The target is sporulation inhibitor A from Bacillales: MNYQFHPSPRPSSLELLTDEQLLNIFELAVQAKASPDFIQIIENVLEGRNIPFLKEQLEELSKEVEE

We start from this antibody Fv, with its heavy chain (HC) and light chain (LC) each numbered sequentially: VH: QVQLVQSGAEVKKPGASVKVSCKASGYTFTLSEMNWVRQAPGQGLEWMGWIHPGVGATDYAQKVQGRVTMTADTSTSTAYMDLRSLRSDDTAVYYCARLLLDSDHNAMDVWGQGTTVTVSS VL: DIVMTQTPLSLSVTPGQPASISCKSSQSLLYSDGDTYLYWYLQKPGQPPQLLIYEVSNRFSGVPDRFSGSGSGTDFTLKISRVEAEDVGIYYCMQSLQSPRTFGQGTKVEIK

A model of the two together, with the target as the first chain:
Amino acid sequence: MNYQFHPSPRPSSLELLTDEQLLNIFELAVQAKASPDFIQIIENVLEGRNIPFLKEQLEELSKEVEE
Amino acid sequence: QVQLVQSGAEVKKPGASVKVSCKASGYTFTLSEMNWVRQAPGQGLEWMGWIHPGVGATDYAQKVQGRVTMTADTSTSTAYMDLRSLRSDDTAVYYCARLLLDSDHNAMDVWGQGTTVTVSS
Amino acid sequence: DIVMTQTPLSLSVTPGQPASISCKSSQSLLYSDGDTYLYWYLQKPGQPPQLLIYEVSNRFSGVPDRFSGSGSGTDFTLKISRVEAEDVGIYYCMQSLQSPRTFGQGTKVEIK
């Protein structure tokens, strides 16, 4: 009856962050004009979460910063 | 160019605290975790923890849990490591090291020059 | 904690000869994403550590091709095909799969 769960998030700090912290990091990355590859990594981590209306939230964050 | 410049050497007595600073330049400070690694004289490297300056998240090694606080000041791009209740076996060189930003290598690619902390009676 | 064990702890090499350093982890460093989180660092005398190899076998920018890494799972090797005077120092393996990040004990490489 004992099950070992090994839900090991990647050791990177991104996987240890809350949904809100990840969204903040996404916004900071867009502000800093980080590489598209790095922004994609953040988006991939976010898509592994169950965040309602994620695509819309990311679009809003990108739009505000690029202005 | 990416640079981490640390504060100068410290001499402390047992029971005191030390706060080491690490000023970053040449990259976006808020996007990279800052790690702290120490090395006692003639010994190997010991990871102490990290802080993510953009969001304030931290993770500390069990050996120093409860005695260490890592902070960051985003307005000055400076990370801090505060170690309290010092003991003689805390005598070491303390390094800050950033995680490589532009890849998913998950590696400490740029290191500060080190800060010697000596704890003696 | 993942324990990293290096052998040998000390290595004395005639200039121009090869060197090989072994690192063994107490558990697999392979993660479910297919990546293996094993790294090699060199600490030259009086300097901070510098990254040599990331994720087993990838040379970091500016690292000469005489350095190569290999291995999988729990067993890893760093090779220097032809040791030069500038290669002296202490070599560390490090795992970044789990907190806390942990280092091997170090291998001191000297020129004889």
């Amino acid at each position: 009856m004992n099950y070992q769960f090994h839900p090991s998030p990647r050791p990177s700090s991104l996987e240890l962050l809350t949904d809100e912290q990840l969204l903040n990091i996404f916004e900071l990355a867009v502000q800093a004009k980080a590489s598209p590859d790095f922004i994609q990594i953040i988006e991939n981590v976010l898509e592994g979460r169950n965040i309602p209306f994620l695509k819309e939230q990311l679009e809003e964050l990108s739009k505000e910063v690029e202005e | 160019q990416v640079q981490l410049v640390q504060s100068g050497a410290e001499v402390k007595k047992p029971g005191a605290s030390v706060k080491v600073s690490c000023k970053a330049s040449g990259y976006t400070f808020t996007l990279s975790e800052m790690n702290w690694v120490r090395q006692a004289p003639g010994q190997g490297l010991e990871w102490m923890g990290w802080i993510h300056p953009g969001v304030g998240a931290t993770d500390y090694a069990q050996k120093v849990q409860g005695r260490v606080t890592m902070t960051a000041d985003t307005s000055t791009s400076t990370a801090y490591m505060d170690l309290r209740s010092l003991r003689s076996d805390d005598t070491a060189v303390y390094y800050c090291a950033r995680l490589l930003l532009d890849s998913d290598h998950n590696a400490m690619d740029v290191w500060g020059q080190g800060t010697t902390v000596t704890v003696s009676s | 904690d993942i324990v990293m064990t290096q052998t040998p702890l000390s290595l004395s090499v005639t200039p121009g000869q090869p060197a090989s350093i072994s690192c063994k982890s107490s558990q697999s460093l392979l993660y479910s994403d297919g990546d293996t989180y094993l790294y090699w660092y060199l600490q030259k005398p009086g300097q901070p550590p510098q990254l040599l190899i990331y994720e087993v076998s990838n040379r970091f920018s500016g690292v000469p091709d005489r350095f190569s890494g290999s291995g999988s799972g729990t067993d890893f090797t760093l090779k220097i095909s032809r040791v030069e005077a500038e290669d002296v120092g202490i070599y560390y393996c490090m795992q970044s799969l789990q907190s806390p990040r942990t280092f091997g004990q170090g291998t001191k490489v000297e020129i004889k």

Nothing here is measured: every structure and every effect on binding is a computed prediction.

## Variant 1

For LC Y31F, the call is that predicted binding stays about level with the starting design, our reference. LC Tyr31 lies against target Pro9 and Arg10, hydrogen-bonding to the arginine's backbone. The phenylalanine variant can't be placed reliably, so the hydroxyl's value remains open. We keep tyrosine.

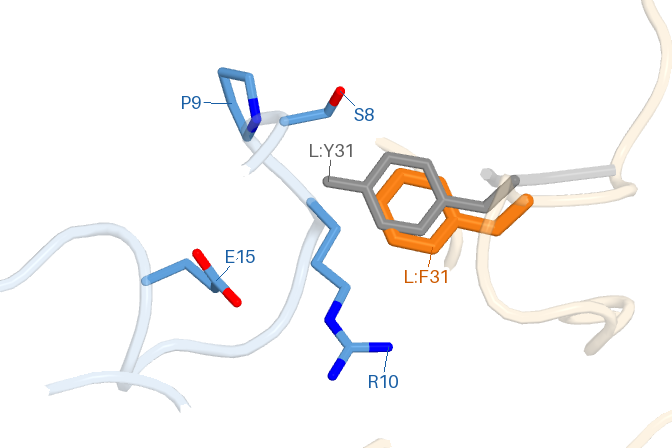
Here is LC Y31F, old side chain gray and new orange, with target Pro9 and Arg10 in blue. Each close-up shows one of several predicted models, with close polar atoms joined by dashes; the text follows the consensus of the predictions, so the two can differ.

## Variant 2

HC N106Y with LC S96T is predicted to favor complex formation. HC Asn106 rests on target Ser12; the larger tyrosine also reaches target Arg10 and hydrogen-bonds to the Ser13 backbone. LC residue 96 only grazes target Pro11 either way. Tyrosine looks the likelier contributor, but we can't separate the two. Both enter the reference.

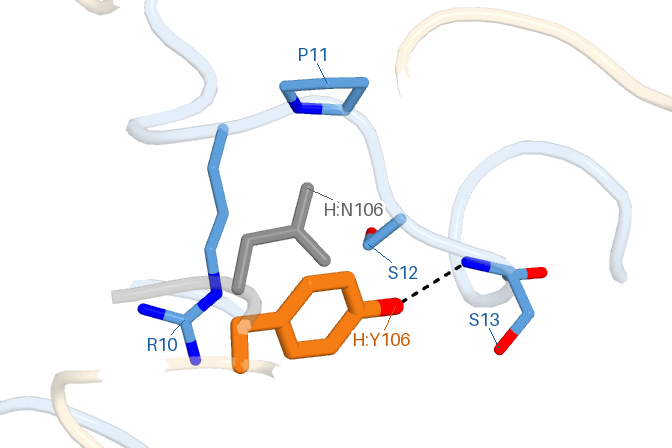
We see HC N106Y beside target Arg10 through Ser13.

## Variant 3

When you put in HC L101T and LC Y31P, predicted affinity falls. HC Leu101 leans on target Phe38, which threonine scarcely reaches. Proline gives up LC Tyr31's contacts with target Arg10, Pro11 and Glu15, and the binder shifts. Either loss could matter.

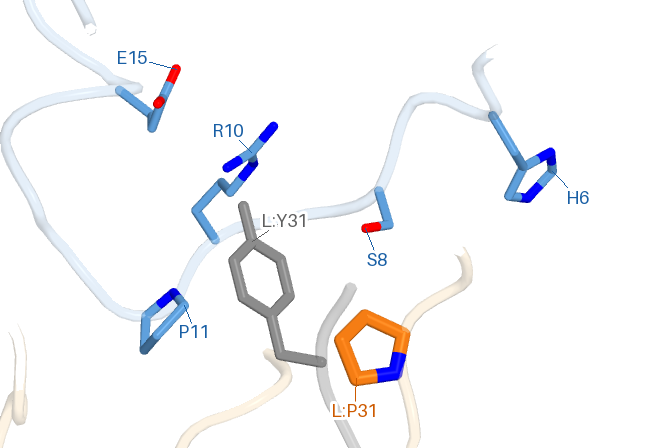
This is LC Y31P with target Arg10, Pro11 and Glu15.

## Variant 4

For HC A57T with LC Y37D and T96V, the prediction is much weaker binding than the reference. LC Tyr37 sits against target Arg10 and Pro11, while the other two positions make only glancing contact. Losing that ring may be costly, but the new arrangement is too uncertain to tell.

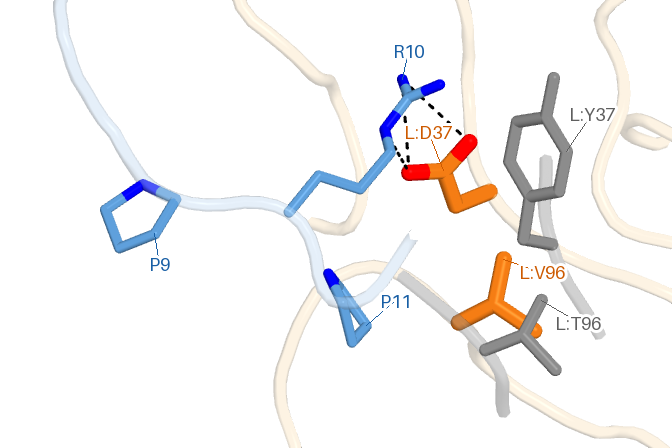
LC Y37D and T96V appear with target Pro9 through Pro11.

## Variant 5

HC H52I and D104S with LC V56A are expected to favor binding. HC Ile52 trades histidine's hydrogen bond to target Ser13 for light contact with Ser13, Leu17 and Ile25, a partly nonpolar patch that may suit it. HC Leu31 also gains target Ile25. HC Ser104 brushes target Arg10, and LC Ala56 has no stable contact. All three carry forward, with the credit unresolved.

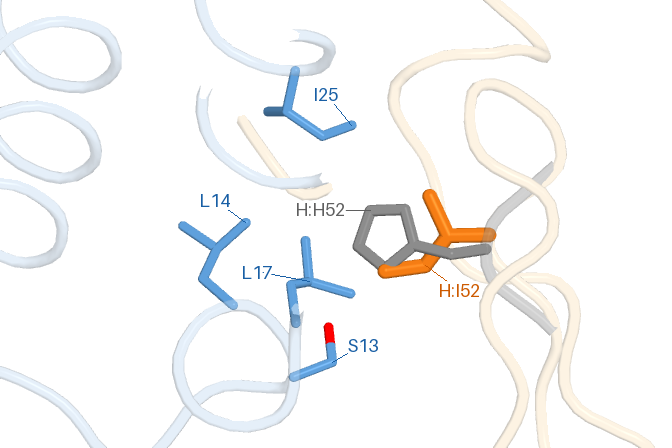
Here is HC H52I near target Ser13, Leu17 and Ile25.

## Variant 6

Put in HC L101V alone, and predicted affinity falls sharply. Valine keeps target Phe38 and even adds Leu14, but neighboring HC Asp102 loses its hydrogen bonds to target Ser35. Perhaps a shorter side chain, branched close to the backbone, changes how this CDR-H3 loop sits.

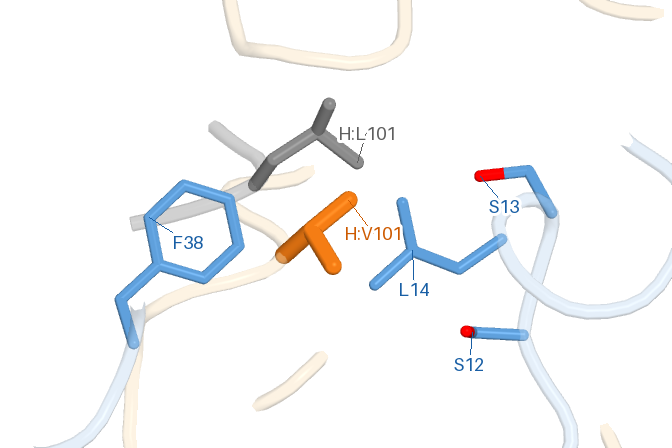
We see HC L101V with target Leu14 and Phe38.

## Variant 7

For HC Y106E with LC T96W, predicted binding is essentially unchanged. HC Glu106 replaces ring packing against target Arg10 with a salt bridge, possibly an even trade. LC Trp96, despite its bulk, only skims target Pro11 and Ser12. The reference stands.

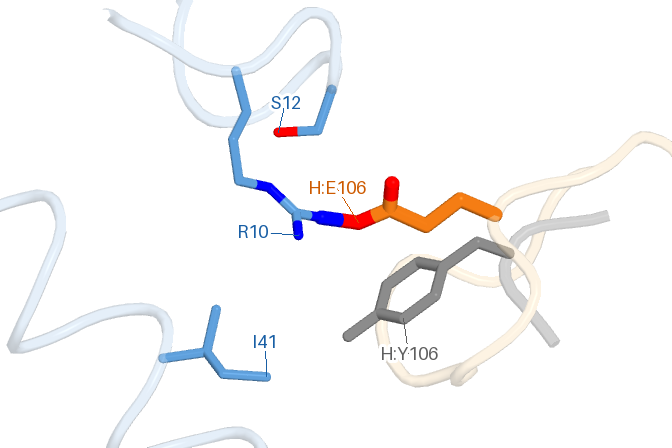
This is HC Y106E beside target Arg10 and Ser12.

## Variant 8

HC L31Y and D102Q with LC S32H are predicted to disfavor complex formation. HC Tyr31 keeps leucine's partners, target Ile25, Leu28 and Ala29, and adds Ala32 and Phe38. LC His32 just reaches target Ser8. However, HC Gln102 loses aspartate's hydrogen bonds to target Ser35, which the extra packing may not repay.

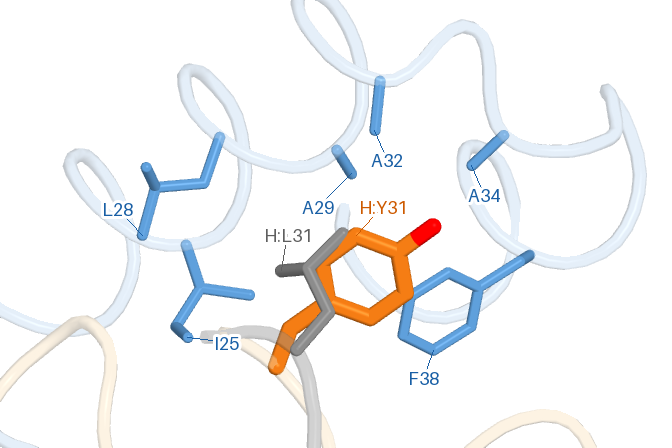
HC L31Y appears with target Ile25, Leu28, Ala32 and Phe38.

## Variant 9

When you introduce HC L31M, A57Y and S104Y, modelled affinity drops. The binder docks differently: HC Met31 moves to target Asp37, Phe38 and Ile41, while HC Tyr57 takes over target Ile25 and Leu28 and hydrogen-bonds to Gln21. HC Tyr104 grazes target His6. These new contacts apparently belong to a poorer overall fit.

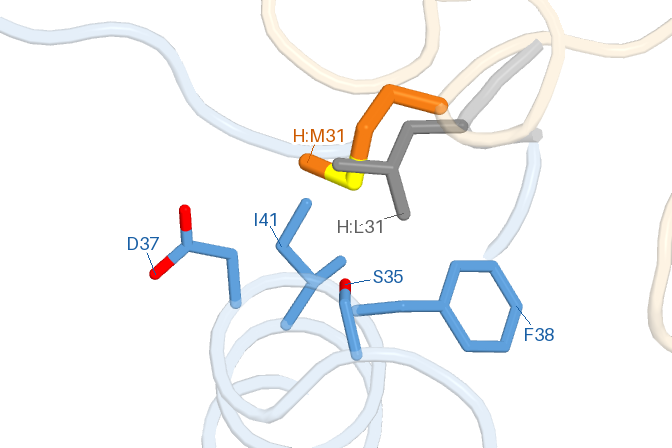
Here is HC L31M near target Asp37, Phe38 and Ile41, with the old binder overlaid on the new pose.

## Variant 10

For HC E33R and A57Q, the prediction is greatly weakened binding. HC Glu33 hydrogen-bonds to target Ser13; arginine, longer and oppositely charged, bonds to its backbone instead. HC Gln57 settles against target Gln21. But the binder shifts, parting HC Trp50 from target Ser13 and breaking HC Asp102's bonds to target Ser35, which plausibly explains the cost.

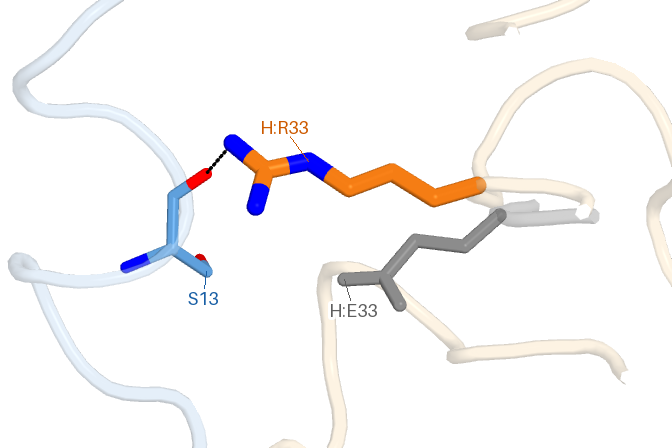
We see HC E33R with target Ser13.

## Variant 11

HC L100D is computed to favor complex formation. Neither leucine nor aspartate holds a stable target contact here, so the effect seems indirect. HC Trp50 and Tyr106 both gain hydrogen bonds to target Ser12, suggesting that aspartate helps CDR-H3 settle more favorably. This substitution joins the reference.

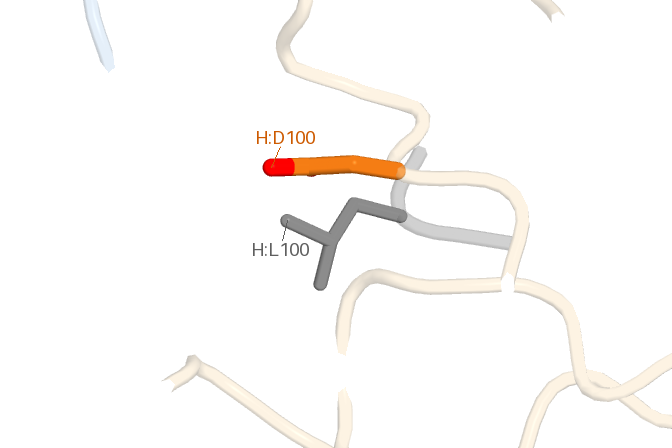
This is HC L100D, with no target residue near enough to draw.

## Variant 12

Add HC E33L and G54A with LC Y31R, and predicted affinity plunges. Leucine can't reproduce HC Glu33's hydrogen bond to target Ser13, and arginine removes the LC ring lying against target Ser8 and Pro11. HC Gly54 only brushes target Leu28. Without a dependable new structure, we can't apportion the blame.

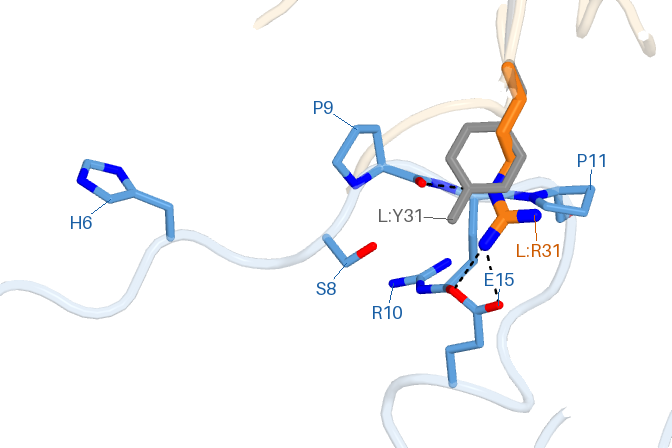
LC Y31R appears with target Ser8, Pro11 and Glu15.

## Variant 13

For HC L101D, predicted binding is far below the reference. Aspartate hardly reaches target Phe38, and leucine's backbone hydrogen bond to target Arg10 disappears. A short, charged group is a poor partner for a phenyl ring. Taken with valine, this suggests that the position needs leucine's shape as well as its nonpolar character.

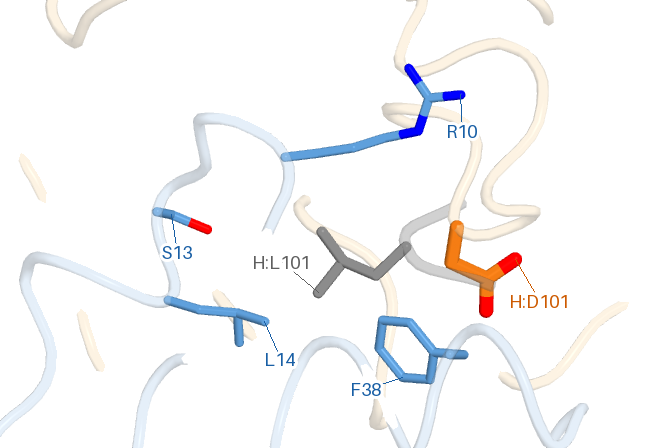
Here is HC L101D with target Arg10 and Phe38.

## Variant 14

HC S104E and Y106N with LC S99L are expected to disfavor binding. HC Asn106 keeps target Arg10 and bonds to the Pro11 backbone, but lacks tyrosine's hydrogen bonds to Ser12 and packing against Ser13. The other two substitutions make only faint contact. A looser hold on this target loop is a plausible cause.

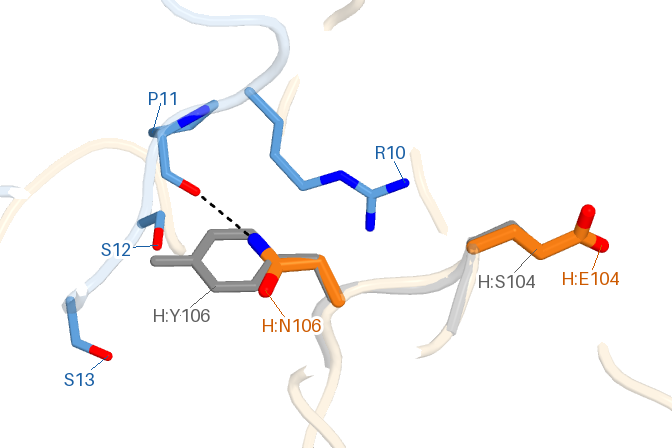
We see HC Y106N and S104E beside target Arg10 through Ser13.

## Variant 15

When you put in HC V55S and LC S32Y, computed affinity falls steeply. HC Val55 covers Gln21, Asn24 and Ile25 on a target helix; the smaller, polar serine loses Asn24. LC Tyr32 finds no lasting partner, and some hydrogen bonds to target Ser12 vanish elsewhere. Either substitution could be responsible.

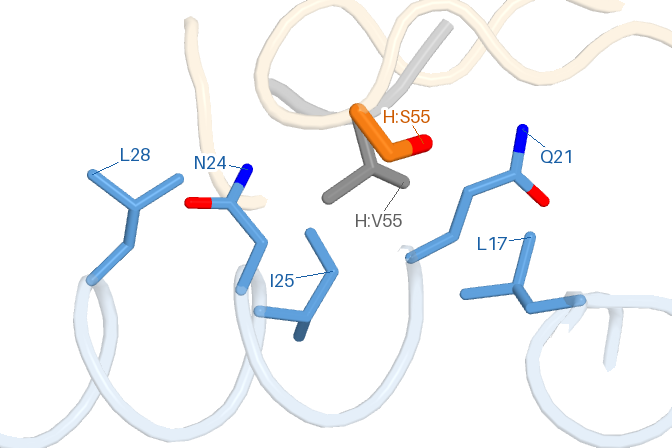
This is HC V55S with target Gln21, Asn24 and Ile25.

## Variant 16

For LC L97I, the prediction is about the same binding as the reference. Leucine rests on target Pro11, whereas isoleucine lightly touches Pro11 and Ser12. This CDR-L3 position seems to tolerate either shape, and we keep leucine.

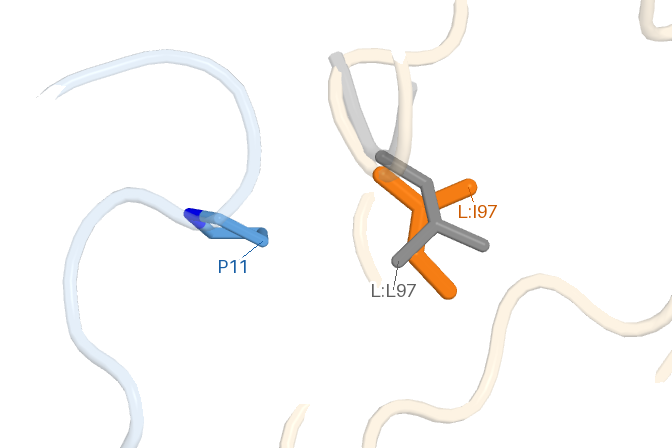
LC L97I appears beside target Pro11.

## Variant 17

HC W50H and V55Y with LC T96L are predicted to strongly disfavor complex formation. Histidine loses HC Trp50's hydrogen bond to target Ser12 and its packing against Ser13. HC Tyr55 bonds to target Asn24 but abandons Gln21 and Ile25. LC Leu96 preserves a backbone bond to target Ser12, so suspicion falls on the two CDR-H2 changes.

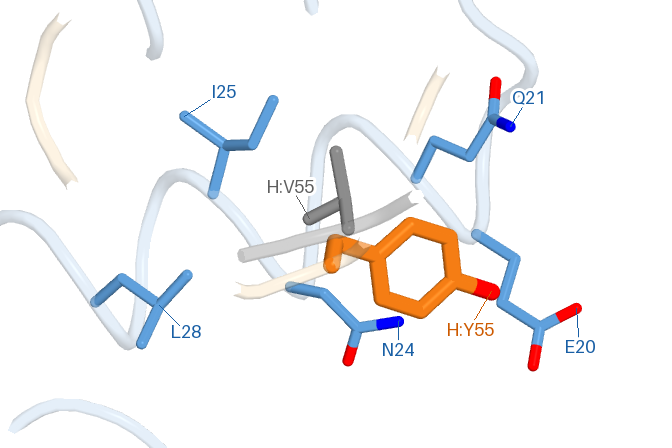
Here is HC V55Y with target Gln21, Asn24 and Ile25.

## Variant 18

Introduce HC D102N with LC Y31D and T96S, and predicted affinity declines. HC Asn102 retains aspartate's contacts, including the hydrogen bonds to target Ser35. LC Asp31, however, loses target Ser8, Pro11 and Glu15, whose negative charge may repel it, and LC Ser96 loses the backbone bond to target Ser12. The contacts point toward the LC changes without isolating either.

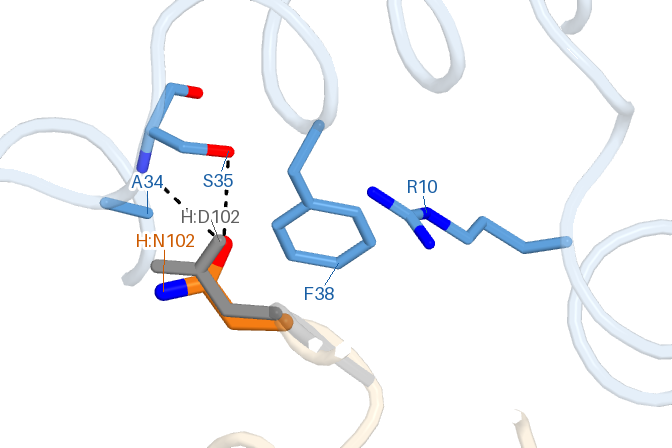
We see HC D102N with target Ala34, Ser35 and Phe38.

## What the predictions favor

The best design is variant 11, predicted to bind far better than the start, with moderate confidence in its interface. It carries HC H52I, L100D, D104S and N106Y, plus LC V56A and S96T.

Here is its sequence: VH: QVQLVQSGAEVKKPGASVKVSCKASGYTFTLSEMNWVRQAPGQGLEWMGWIIPGVGATDYAQKVQGRVTMTADTSTSTAYMDLRSLRSDDTAVYYCARLDLDSSHYAMDVWGQGTTVTVSS VL: DIVMTQTPLSLSVTPGQPASISCKSSQSLLYSDGDTYLYWYLQKPGQPPQLLIYEASNRFSGVPDRFSGSGSGTDFTLKISRVEAEDVGIYYCMQTLQSPRTFGQGTKVEIK

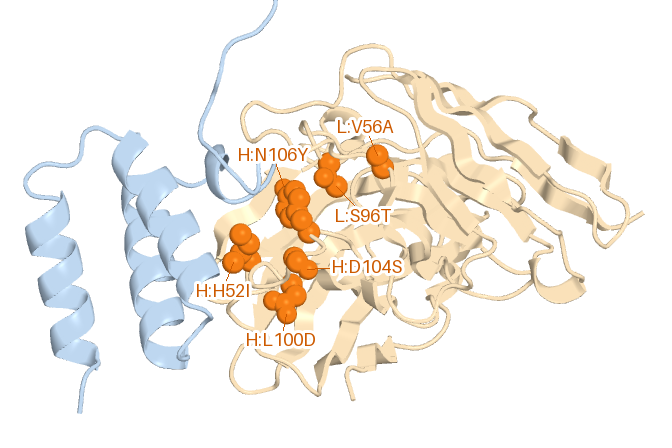
The whole complex has the target pale blue, the binder pale orange, and side chains changed from the start as orange spheres.

So what does this target want? Around its loop from Ser8 to Ser13, the predictions favor aromatic side chains that pack and often hydrogen-bond: HC Trp50 and Tyr106, and LC Tyr31 and Tyr37. HC Glu33 and LC Arg101 add polar bonds, and HC Asp100 appears to help indirectly. Glutamate may also serve at HC 106, by pairing with target Arg10.

Along the target's helices, they favor moderately sized nonpolar residues: HC Leu31, Ile52 and Val55, and especially HC Leu101 against target Phe38. Next door, HC 102 seems to need a short polar side chain that bonds to target Ser35.

They argue against shortening or charging HC Leu101, the clearest lesson because single substitutions show it. More tentatively, avoid removing the LC tyrosine rings, replacing HC Glu33 or Trp50, or adding bulk that gains new contacts while displacing established ones.